# Edits to a minibinder for a Lachnospiraceae cyclophilin-like protein

The target was a cyclophilin-like domain-containing protein from Lachnospiraceae, possibly represented here by a single domain.

Target sequence: MITVIGCCITTLVSATGCNDDFKITNKSIEIKETYNDKEENAVNTIKVIVGDKTFNATLYDNETTKEFIDMLPITINMEELNNNEKYYYLENSIKTNSYCPKNIEAGDIMLYGSNCLVIFYESFSTSYSYTPIGKIDNPSELSEALGAGDVEVIFEK

Starting binder sequence: QTEEELRQEVEEALAEMEAEPELAETREELLEVYQSGGSGSEAVRQPLGRAKMIMKYVLKQRQ

Here is the predicted structure of the unmutated complex.
Amino acid sequence: MITVIGCCITTLVSATGCNDDFKITNKSIEIKETYNDKEENAVNTIKVIVGDKTFNATLYDNETTKEFIDMLPITINMEELNNNEKYYYLENSIKTNSYCPKNIEAGDIMLYGSNCLVIFYESFSTSYSYTPIGKIDNPSELSEALGAGDVEVIFEK
Amino acid sequence: QTEEELRQEVEEALAEMEAEPELAETREELLEVYQSGGSGSEAVRQPLGRAKMIMKYVLKQRQ
Repeated sequence: MITVIGCCITTLVSATGCNDDFKITNKSIEIKETYNDKEENAVNTIKVIVGDKTFNATLYDNETTKEFIDMLPITINMEELNNNEKYYYLENSIKTNSYCPKNIEAGDIMLYGSNCLVIFYESFSTSYSYTPIGKIDNPSELSEALGAGDVEVIFEK
Repeated sequence: QTEEELRQEVEEALAEMEAEPELAETREELLEVYQSGGSGSEAVRQPLGRAKMIMKYVLKQRQ
């Protein structure tokens, strides 16, 4: 329920006075605002482009993804790790909220630490913690598109 | 890669990280898996890869 969608609304307030003096307002009308639908909420799907393939990814709604979306588009050379993921250290750290998901699924996009962007292209169990960013919607050709070594990946809105 | 080659890679990585304070946690994580899973076991391969990734990044930041 509470999402960082934006609160601030409408609510109301306000204004009254012009003023306003308004010193006392009204708390009794105070409402739990539903969070504001900011510009970021208009972007909940991005494209992940690898060679001639384009994948759609659905992003979670959290502070990390807001910062990630603000840096797009980016074109980065991602490096191979452990035959199950590609990674890239971003130039700047972004906000984190890490936890151990226990299971990774192919298509997961996550942040390791505060600046290491990761795409997983295999499914496996993990004991490591990540901040979730999103998931590629249809990852069935993802491993083939990414290939065995380093690979250029474009992320865009 | 043989079990002995993997063991040697792990020991080399542990030694290389020992001199680097920024890698102390990474080194400890690898060492714990290595000691608990037996040297040269497949269980250490993924932790070794992660340690090498982190070490590469940390050393690059010094350029």

All structures and binding effects described here were predicted, and none was measured.

## Trial 1. R50A

R50A was computed to be strongly unfavorable relative to the starting binder, which remained the parent sequence. Arg50, in binder helix 3, had lain against target Tyr112 and Tyr128 and hydrogen-bonded to Tyr130. With alanine, the binder could not be placed reliably. A methyl group offers neither the reach nor the hydrogen-bond donors of arginine, suggesting that an anchor had been removed.

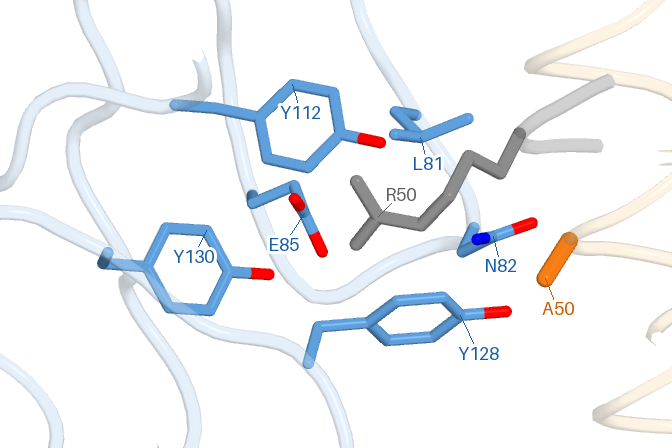
R50A overlaid on the parent pose near target Tyr112, Tyr128 and Tyr130, with the old side chain gray, the new one orange and target residues blue. The close-ups each come from a single predicted structure, whose polar contacts are dashed; the discussion ignores those that don't recur across predictions.

## Trial 2. R50K and Y57K

Together, R50K and Y57K were computed to be highly unfavorable, and neither was kept. Binder Tyr57, also in helix 3, had rested on target Tyr89 and hydrogen-bonded to Asn115. The variant had no dependable binding mode. Lysine preserved the charge at position 50 but lacked the flat groups with which arginine and tyrosine can meet aromatic rings. Either edit, or both, could have been responsible.

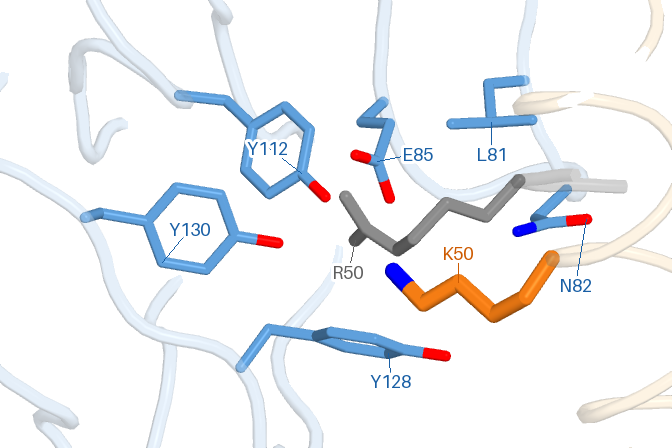
R50K overlaid on the parent pose near target Glu85, Tyr112, Tyr128 and Tyr130.

## Trial 3. Q46Y

Q46Y was computed to be unfavorable and was discarded. Gln46, in binder helix 3, had contacted target Asn82 through packing and a backbone hydrogen bond. Tyrosine only grazed Asn82, Asn84 and Tyr128, and the binder shifted, although its Arg50 gained a salt bridge to target Glu85. The ring may have been too bulky for a close approach to the Asn82 loop.

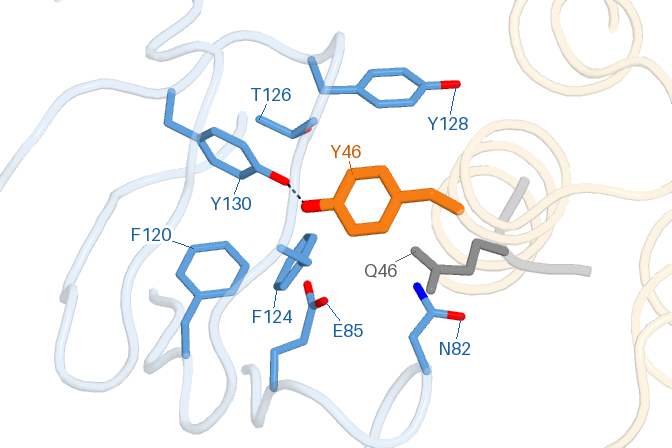
Q46Y with target Asn82, Phe124 and Tyr128.

## Trial 4. R50M and M53S

The computed effect of R50M with M53S was strongly unfavorable, so the parent sequence stood. Met53, in binder helix 3, had nestled among target Leu81, Tyr87, Tyr89 and Tyr112. No reliable complex emerged for the variant. Serine was probably too small and polar for that hydrophobic patch, and methionine lacked the polar tip of Arg50, but the two effects could not be separated.

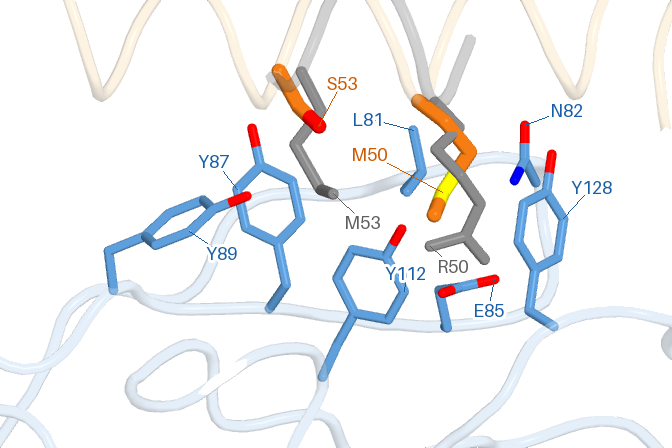
R50M and M53S near target Leu81, Tyr87, Tyr89, Tyr112 and Tyr128.

## Trial 5. V33I and P47A

V33I combined with P47A was computed to be favorable, and both entered the parent sequence. In binder helix 2, Val33 had made no persistent target contact, whereas the longer isoleucine just reached target Tyr128. Binder position 47 brushed the same ring before and after. Added hydrophobic reach or a more regular helix 3 without proline might have helped, though neither edit was tested alone.

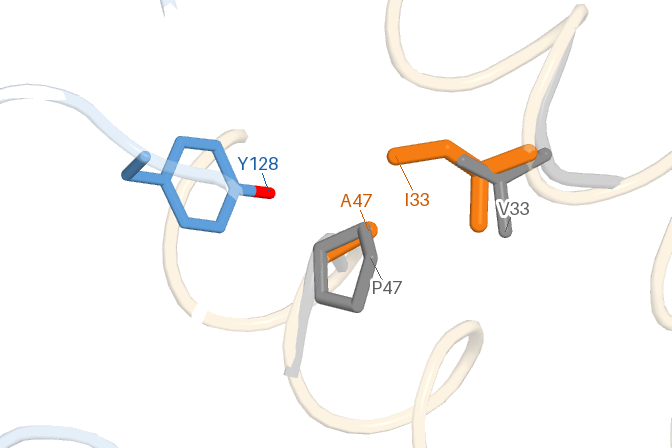
V33I and P47A near target Tyr128, with the old binder overlaid on the new pose.

## Trial 6. Y57R

Y57R was rejected, having been computed to be strongly unfavorable. Arginine still lay against target Tyr89 but lost the hydrogen bond to Asn115, while binder Gln46 gained contact with target Phe124. A flexible, charged side chain was apparently a poor substitute for an aromatic ring beside Tyr89.

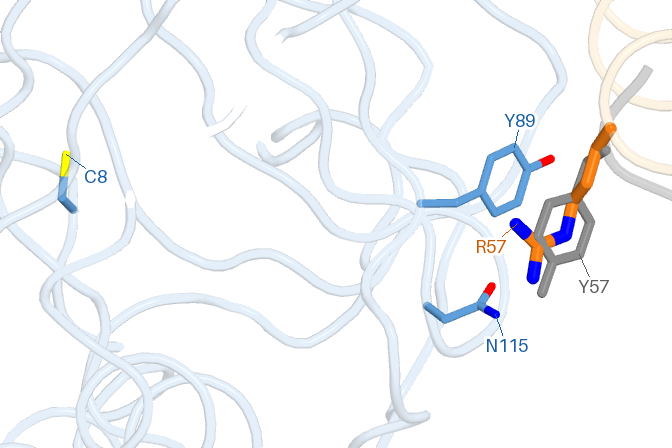
Y57R with target Tyr89 and Asn115.

## Trial 7. K56I

K56I was computed to be unfavorable and was not retained. Lys56, in binder helix 3, had formed a salt bridge with target Glu79. Isoleucine, shorter and uncharged, made no lasting target contact, and the binder moved. The charge pair probably helped hold this part of the helix in position.

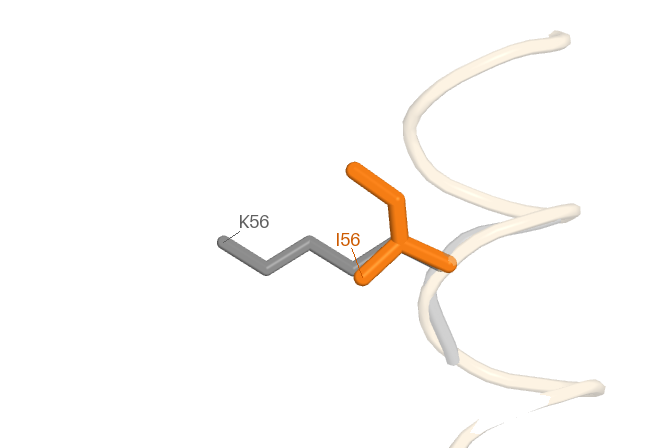
K56I, with the old binder overlaid on the new pose and no target residue close enough to draw.

## Trial 8. E25Y

For E25Y, the computed outcome was highly unfavorable, and Glu25 was kept. Neither side chain at this position in binder helix 2 engaged the target consistently. Nevertheless, the binder shifted and its Met53 lost contact with target Tyr89. The effect seemed indirect, and contacts at the edited site did not explain it.

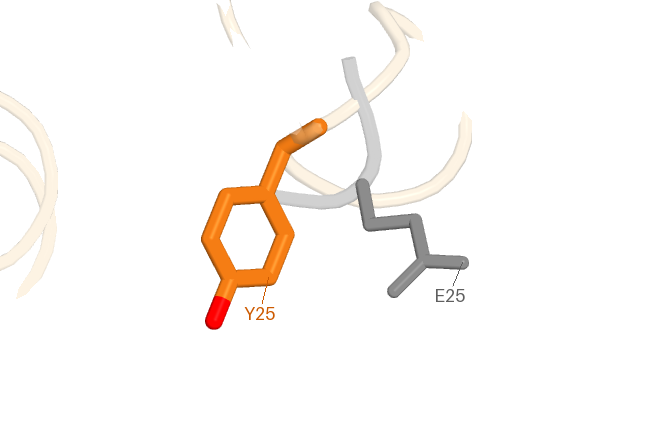
E25Y, with the old binder overlaid on the new pose and no target residue close enough to draw.

## Trial 9. V58G

V58G was computed to be strongly unfavorable and was dropped. Val58, in binder helix 3, had no regular contact with the target, yet the variant could not be positioned with confidence. Glycine removes side-chain packing and loosens the backbone, so it may have destabilized the helix that carried most of the interface.

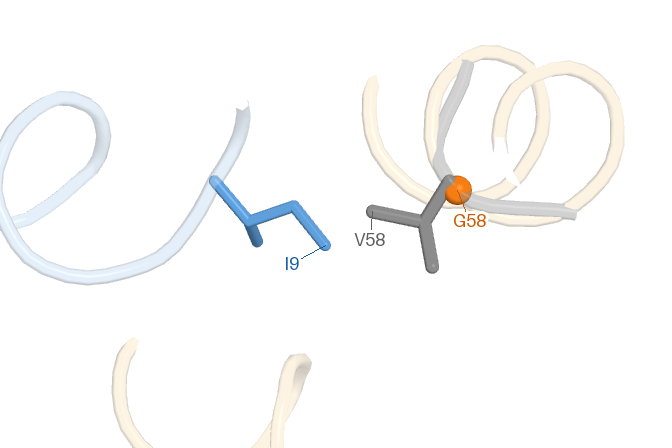
V58G overlaid on the parent pose near target Ile9.

## Trial 10. E25Q

E25Q was computed to be essentially neutral, leaving the parent sequence unchanged. Like glutamate, glutamine formed no stable target contact. The negative charge at binder position 25 thus appeared dispensable, and the earlier result with tyrosine more likely reflected its size or aromatic character.

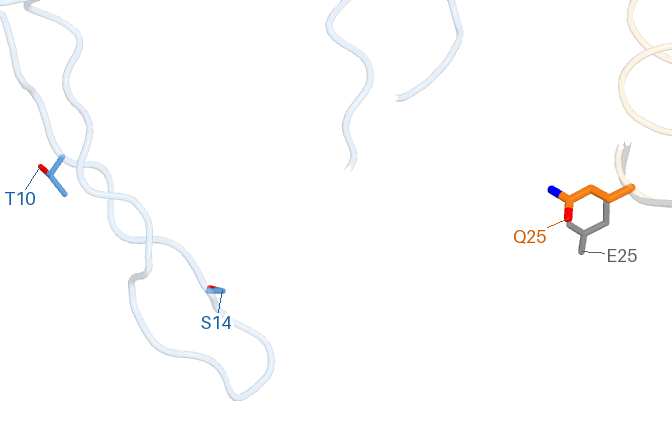
E25Q near target Thr10 and Ser14.

## Trial 11. I54V

I54V was computed to be favorable and was carried forward. Both side chains at this position in binder helix 3 only skimmed target Tyr89 and Tyr112. The gains appeared in helix 2, where binder Glu29 hydrogen-bonded to target Tyr112, and both Glu29 and Ile33 settled against target Tyr128. Removing a methylene group may have let that helix sit closer to the target.

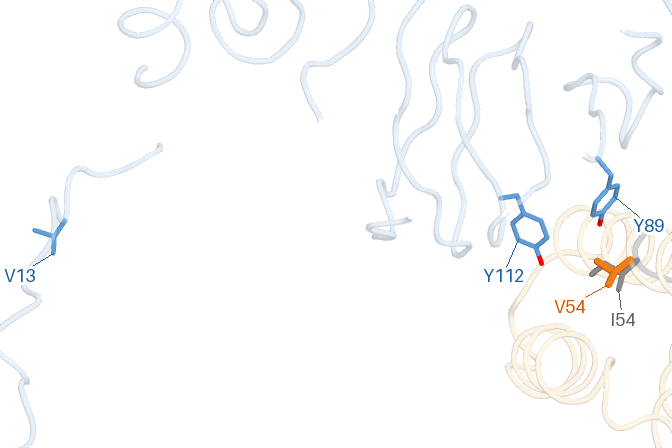
I54V with target Val13, Tyr89 and Tyr112.

## Trial 12. E29K

The charge reversal E29K, computed to be favorable, was added to the parent sequence. Lysine in binder helix 2 gave up the hydrogen bond to target Tyr112 but formed one to the Ser127 backbone, and it lay along Ser127 and Tyr128. Binder Arg50 also gained packing against target Tyr130. Lysine plausibly suited this loop because its amine can donate to a backbone carbonyl while its aliphatic stem covers a ring.

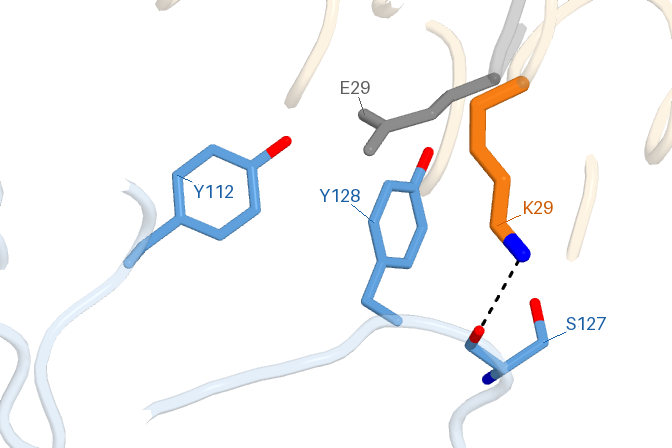
E29K with target Tyr112, Ser127 and Tyr128.

## Trial 13. Q46D

Q46D made no appreciable computed difference and was not adopted. Aspartate preserved the packing and backbone hydrogen bond with target Asn82, although binder Arg50 lost its packing against target Tyr130. A bond involving the backbone can survive a side-chain change, and this compact polar residue apparently allowed an approach that tyrosine had not.

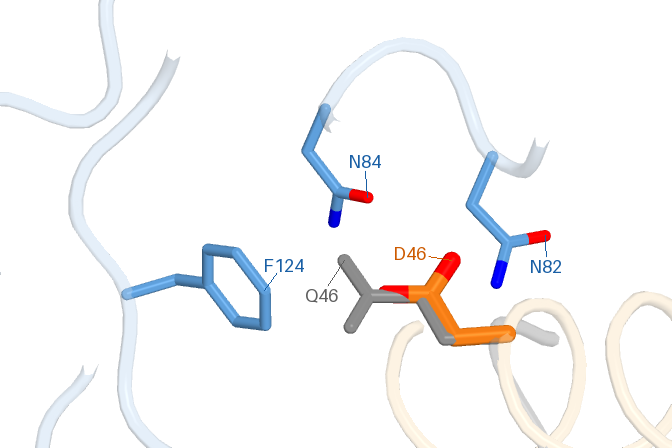
Q46D with target Asn82, Asn84 and Phe124.

## Trial 14. A47L and R50Y

Paired with A47L, R50Y was computed to be strongly unfavorable, and both were discarded. By then, binder Arg50 lay among target Leu81, Tyr112, Tyr128 and Tyr130, with a salt bridge to Glu85 and a hydrogen bond to Tyr130. Tyrosine kept these neighbors but replaced the salt bridge with a hydrogen bond. Binder Leu47 pressed against target Tyr128, and binder Gln46 lost its backbone bond to target Asn82. Lost charge pairing or crowding by either edit may have outweighed the added packing.

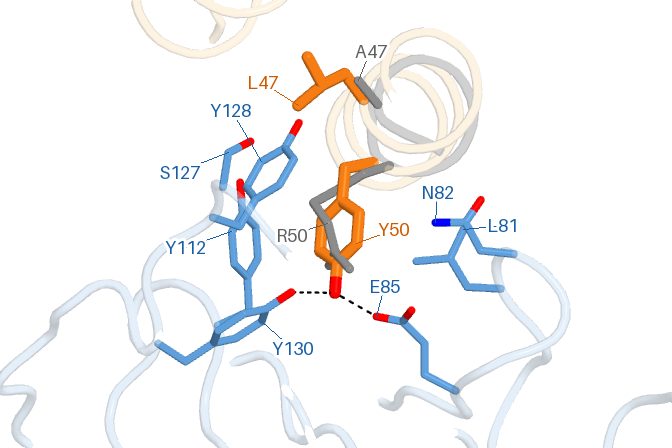
A47L and R50Y with target Asn82, Glu85, Tyr112, Tyr128 and Tyr130.

## Trial 15. Y57L

Y57L was computed to be unfavorable, so the binder kept Tyr57. Leucine maintained contact with target Tyr89 but could not hydrogen-bond to Asn115. It was less damaging than arginine had been in an earlier parent sequence, but hydrophobicity alone seemed insufficient to replace the flat ring and its polar group.

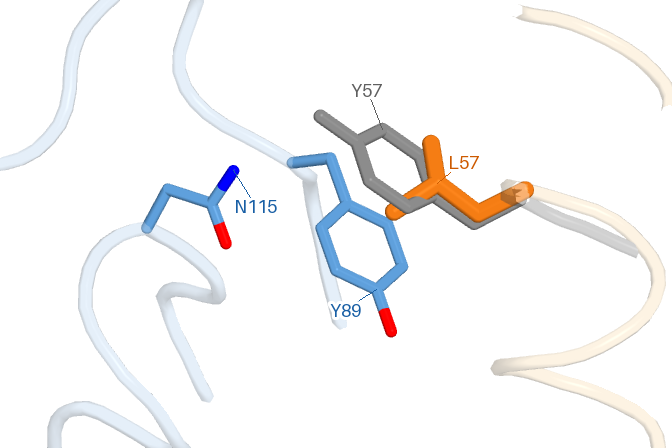
Y57L with target Tyr89 and Asn115.

## Trial 16. I33Q and Q46K

The combination of I33Q and Q46K was computed to be unfavorable and was set aside. Binder Gln33 lost the packing of isoleucine against target Tyr128 and merely brushed Ser127. Binder Lys46 retained the contacts with target Asn82, while Arg50 lost its packing against target Tyr130. The missing hydrophobic contact at position 33 was a plausible cause, but the added charge at 46 could not be excluded.

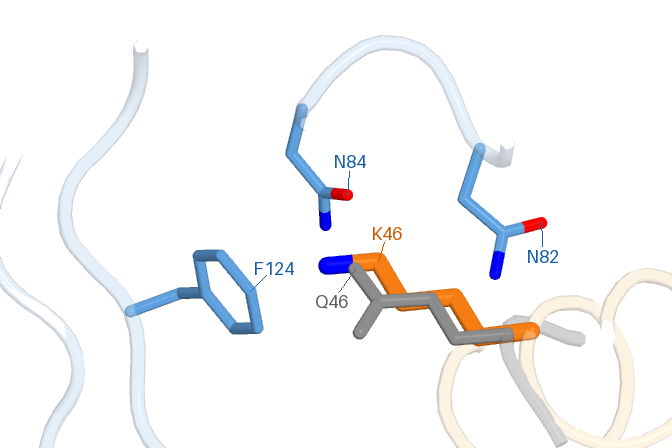
Q46K with target Asn82, Asn84 and Phe124.

## Trial 17. K29Y and A47K

K29Y with A47K gave a computed result that was highly unfavorable, and the parent sequence was retained. Binder Tyr29 left target Ser127 and Tyr128 and only grazed Gly17. Binder Lys47 instead hydrogen-bonded to Ser127 and lay against Tyr128. Packing was also lost between binder Ile33 and target Tyr128, and between binder Arg50 and target Leu81 and Tyr130. Reaching the loop from helix 3 apparently did not compensate, although neither edit was isolated.

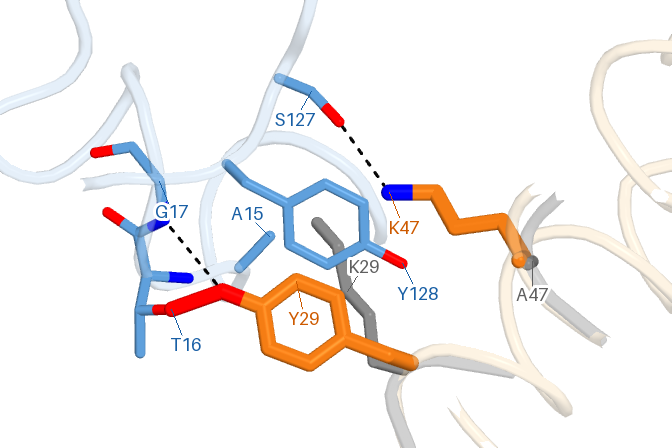
K29Y and A47K near target Gly17, Ser127 and Tyr128, with the old binder overlaid on the new pose.

## Trial 18. Y57H

Y57H was computed to be about neutral and was not carried forward. Histidine stayed against target Tyr89 without the hydrogen bond to Asn115, and binder Arg50 lost its packing against target Tyr130. Arginine, leucine and histidine had all lost the Asn115 bond, yet only histidine was tolerated, suggesting that the aromatic ring mattered more than that bond.

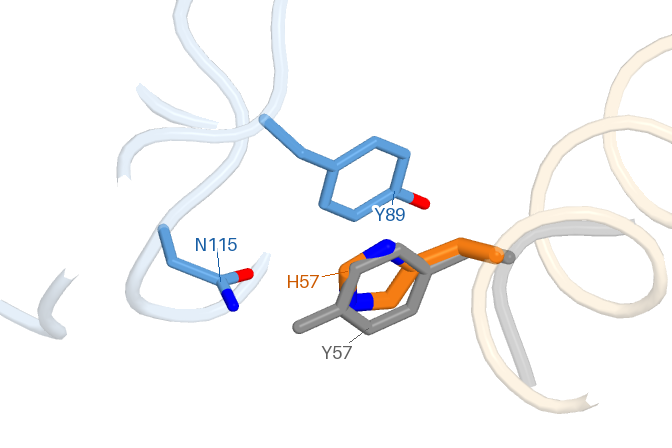
Y57H with target Tyr89 and Asn115.

## Trial 19. G49N

With G49N, the computed outcome was essentially unchanged, and glycine was kept. Gly49, in binder helix 3, had made only marginal contact with target Leu81 and Asn82. Asparagine added a hydrogen bond to Asn82, but packing was lost between binder Arg50 and target Tyr130, and between binder Met53 and target Cys116. These changes may have offset one another.

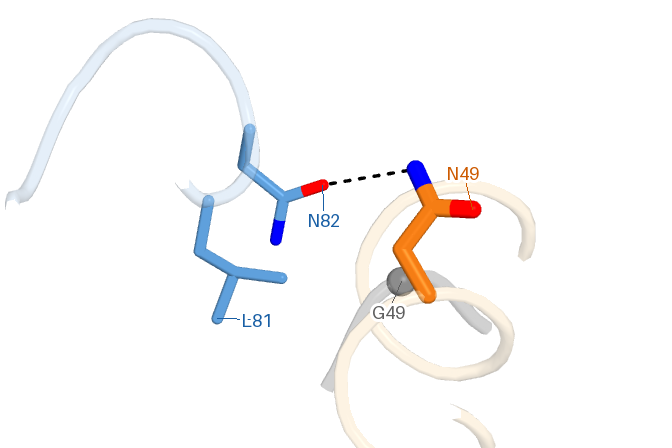
G49N with target Leu81 and Asn82.

## Final design and target preferences

The best design carried E29K, V33I, P47A and I54V. It was computed to be far more favorable than the starting binder, with a confidently predicted interface.

Final binder sequence: QTEEELRQEVEEALAEMEAEPELAETREKLLEIYQSGGSGSEAVRQALGRAKMVMKYVLKQRQ

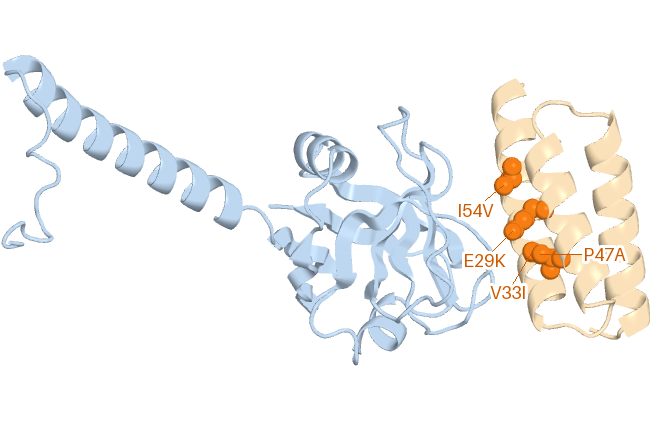
The final complex, with the target pale blue, the binder pale orange and the side chains that differ from the start as orange spheres.

The predictions favored an interface centered on binder helix 3. Arginine at position 50 combined a salt bridge to target Glu85 with contacts to Leu81, Tyr112, Tyr128 and Tyr130, and every variant replacing it fared much worse. Binder Met53 supplied a flexible hydrophobic side chain against target Leu81, Tyr87, Tyr112 and Cys116, though it was never edited alone. Position 56 favored a positive charge facing target Glu79, and position 57 an aromatic ring against target Tyr89. Position 46 accepted glutamine or aspartate, both of which preserved the backbone bond to target Asn82.

From binder helix 2, the predictions favored lysine at 29 and, less certainly, isoleucine at 33, engaging the target loop at Ser127 and Tyr128. Valine was preferred to isoleucine at binder position 54, and alanine at 47 belonged to a favorable pair of edits. The predictions argued against tyrosine at 25 or 46, isoleucine at 56, arginine or leucine at 57, and glycine at 58. Large side chains at 47 also warranted caution, although they were tried only alongside other edits.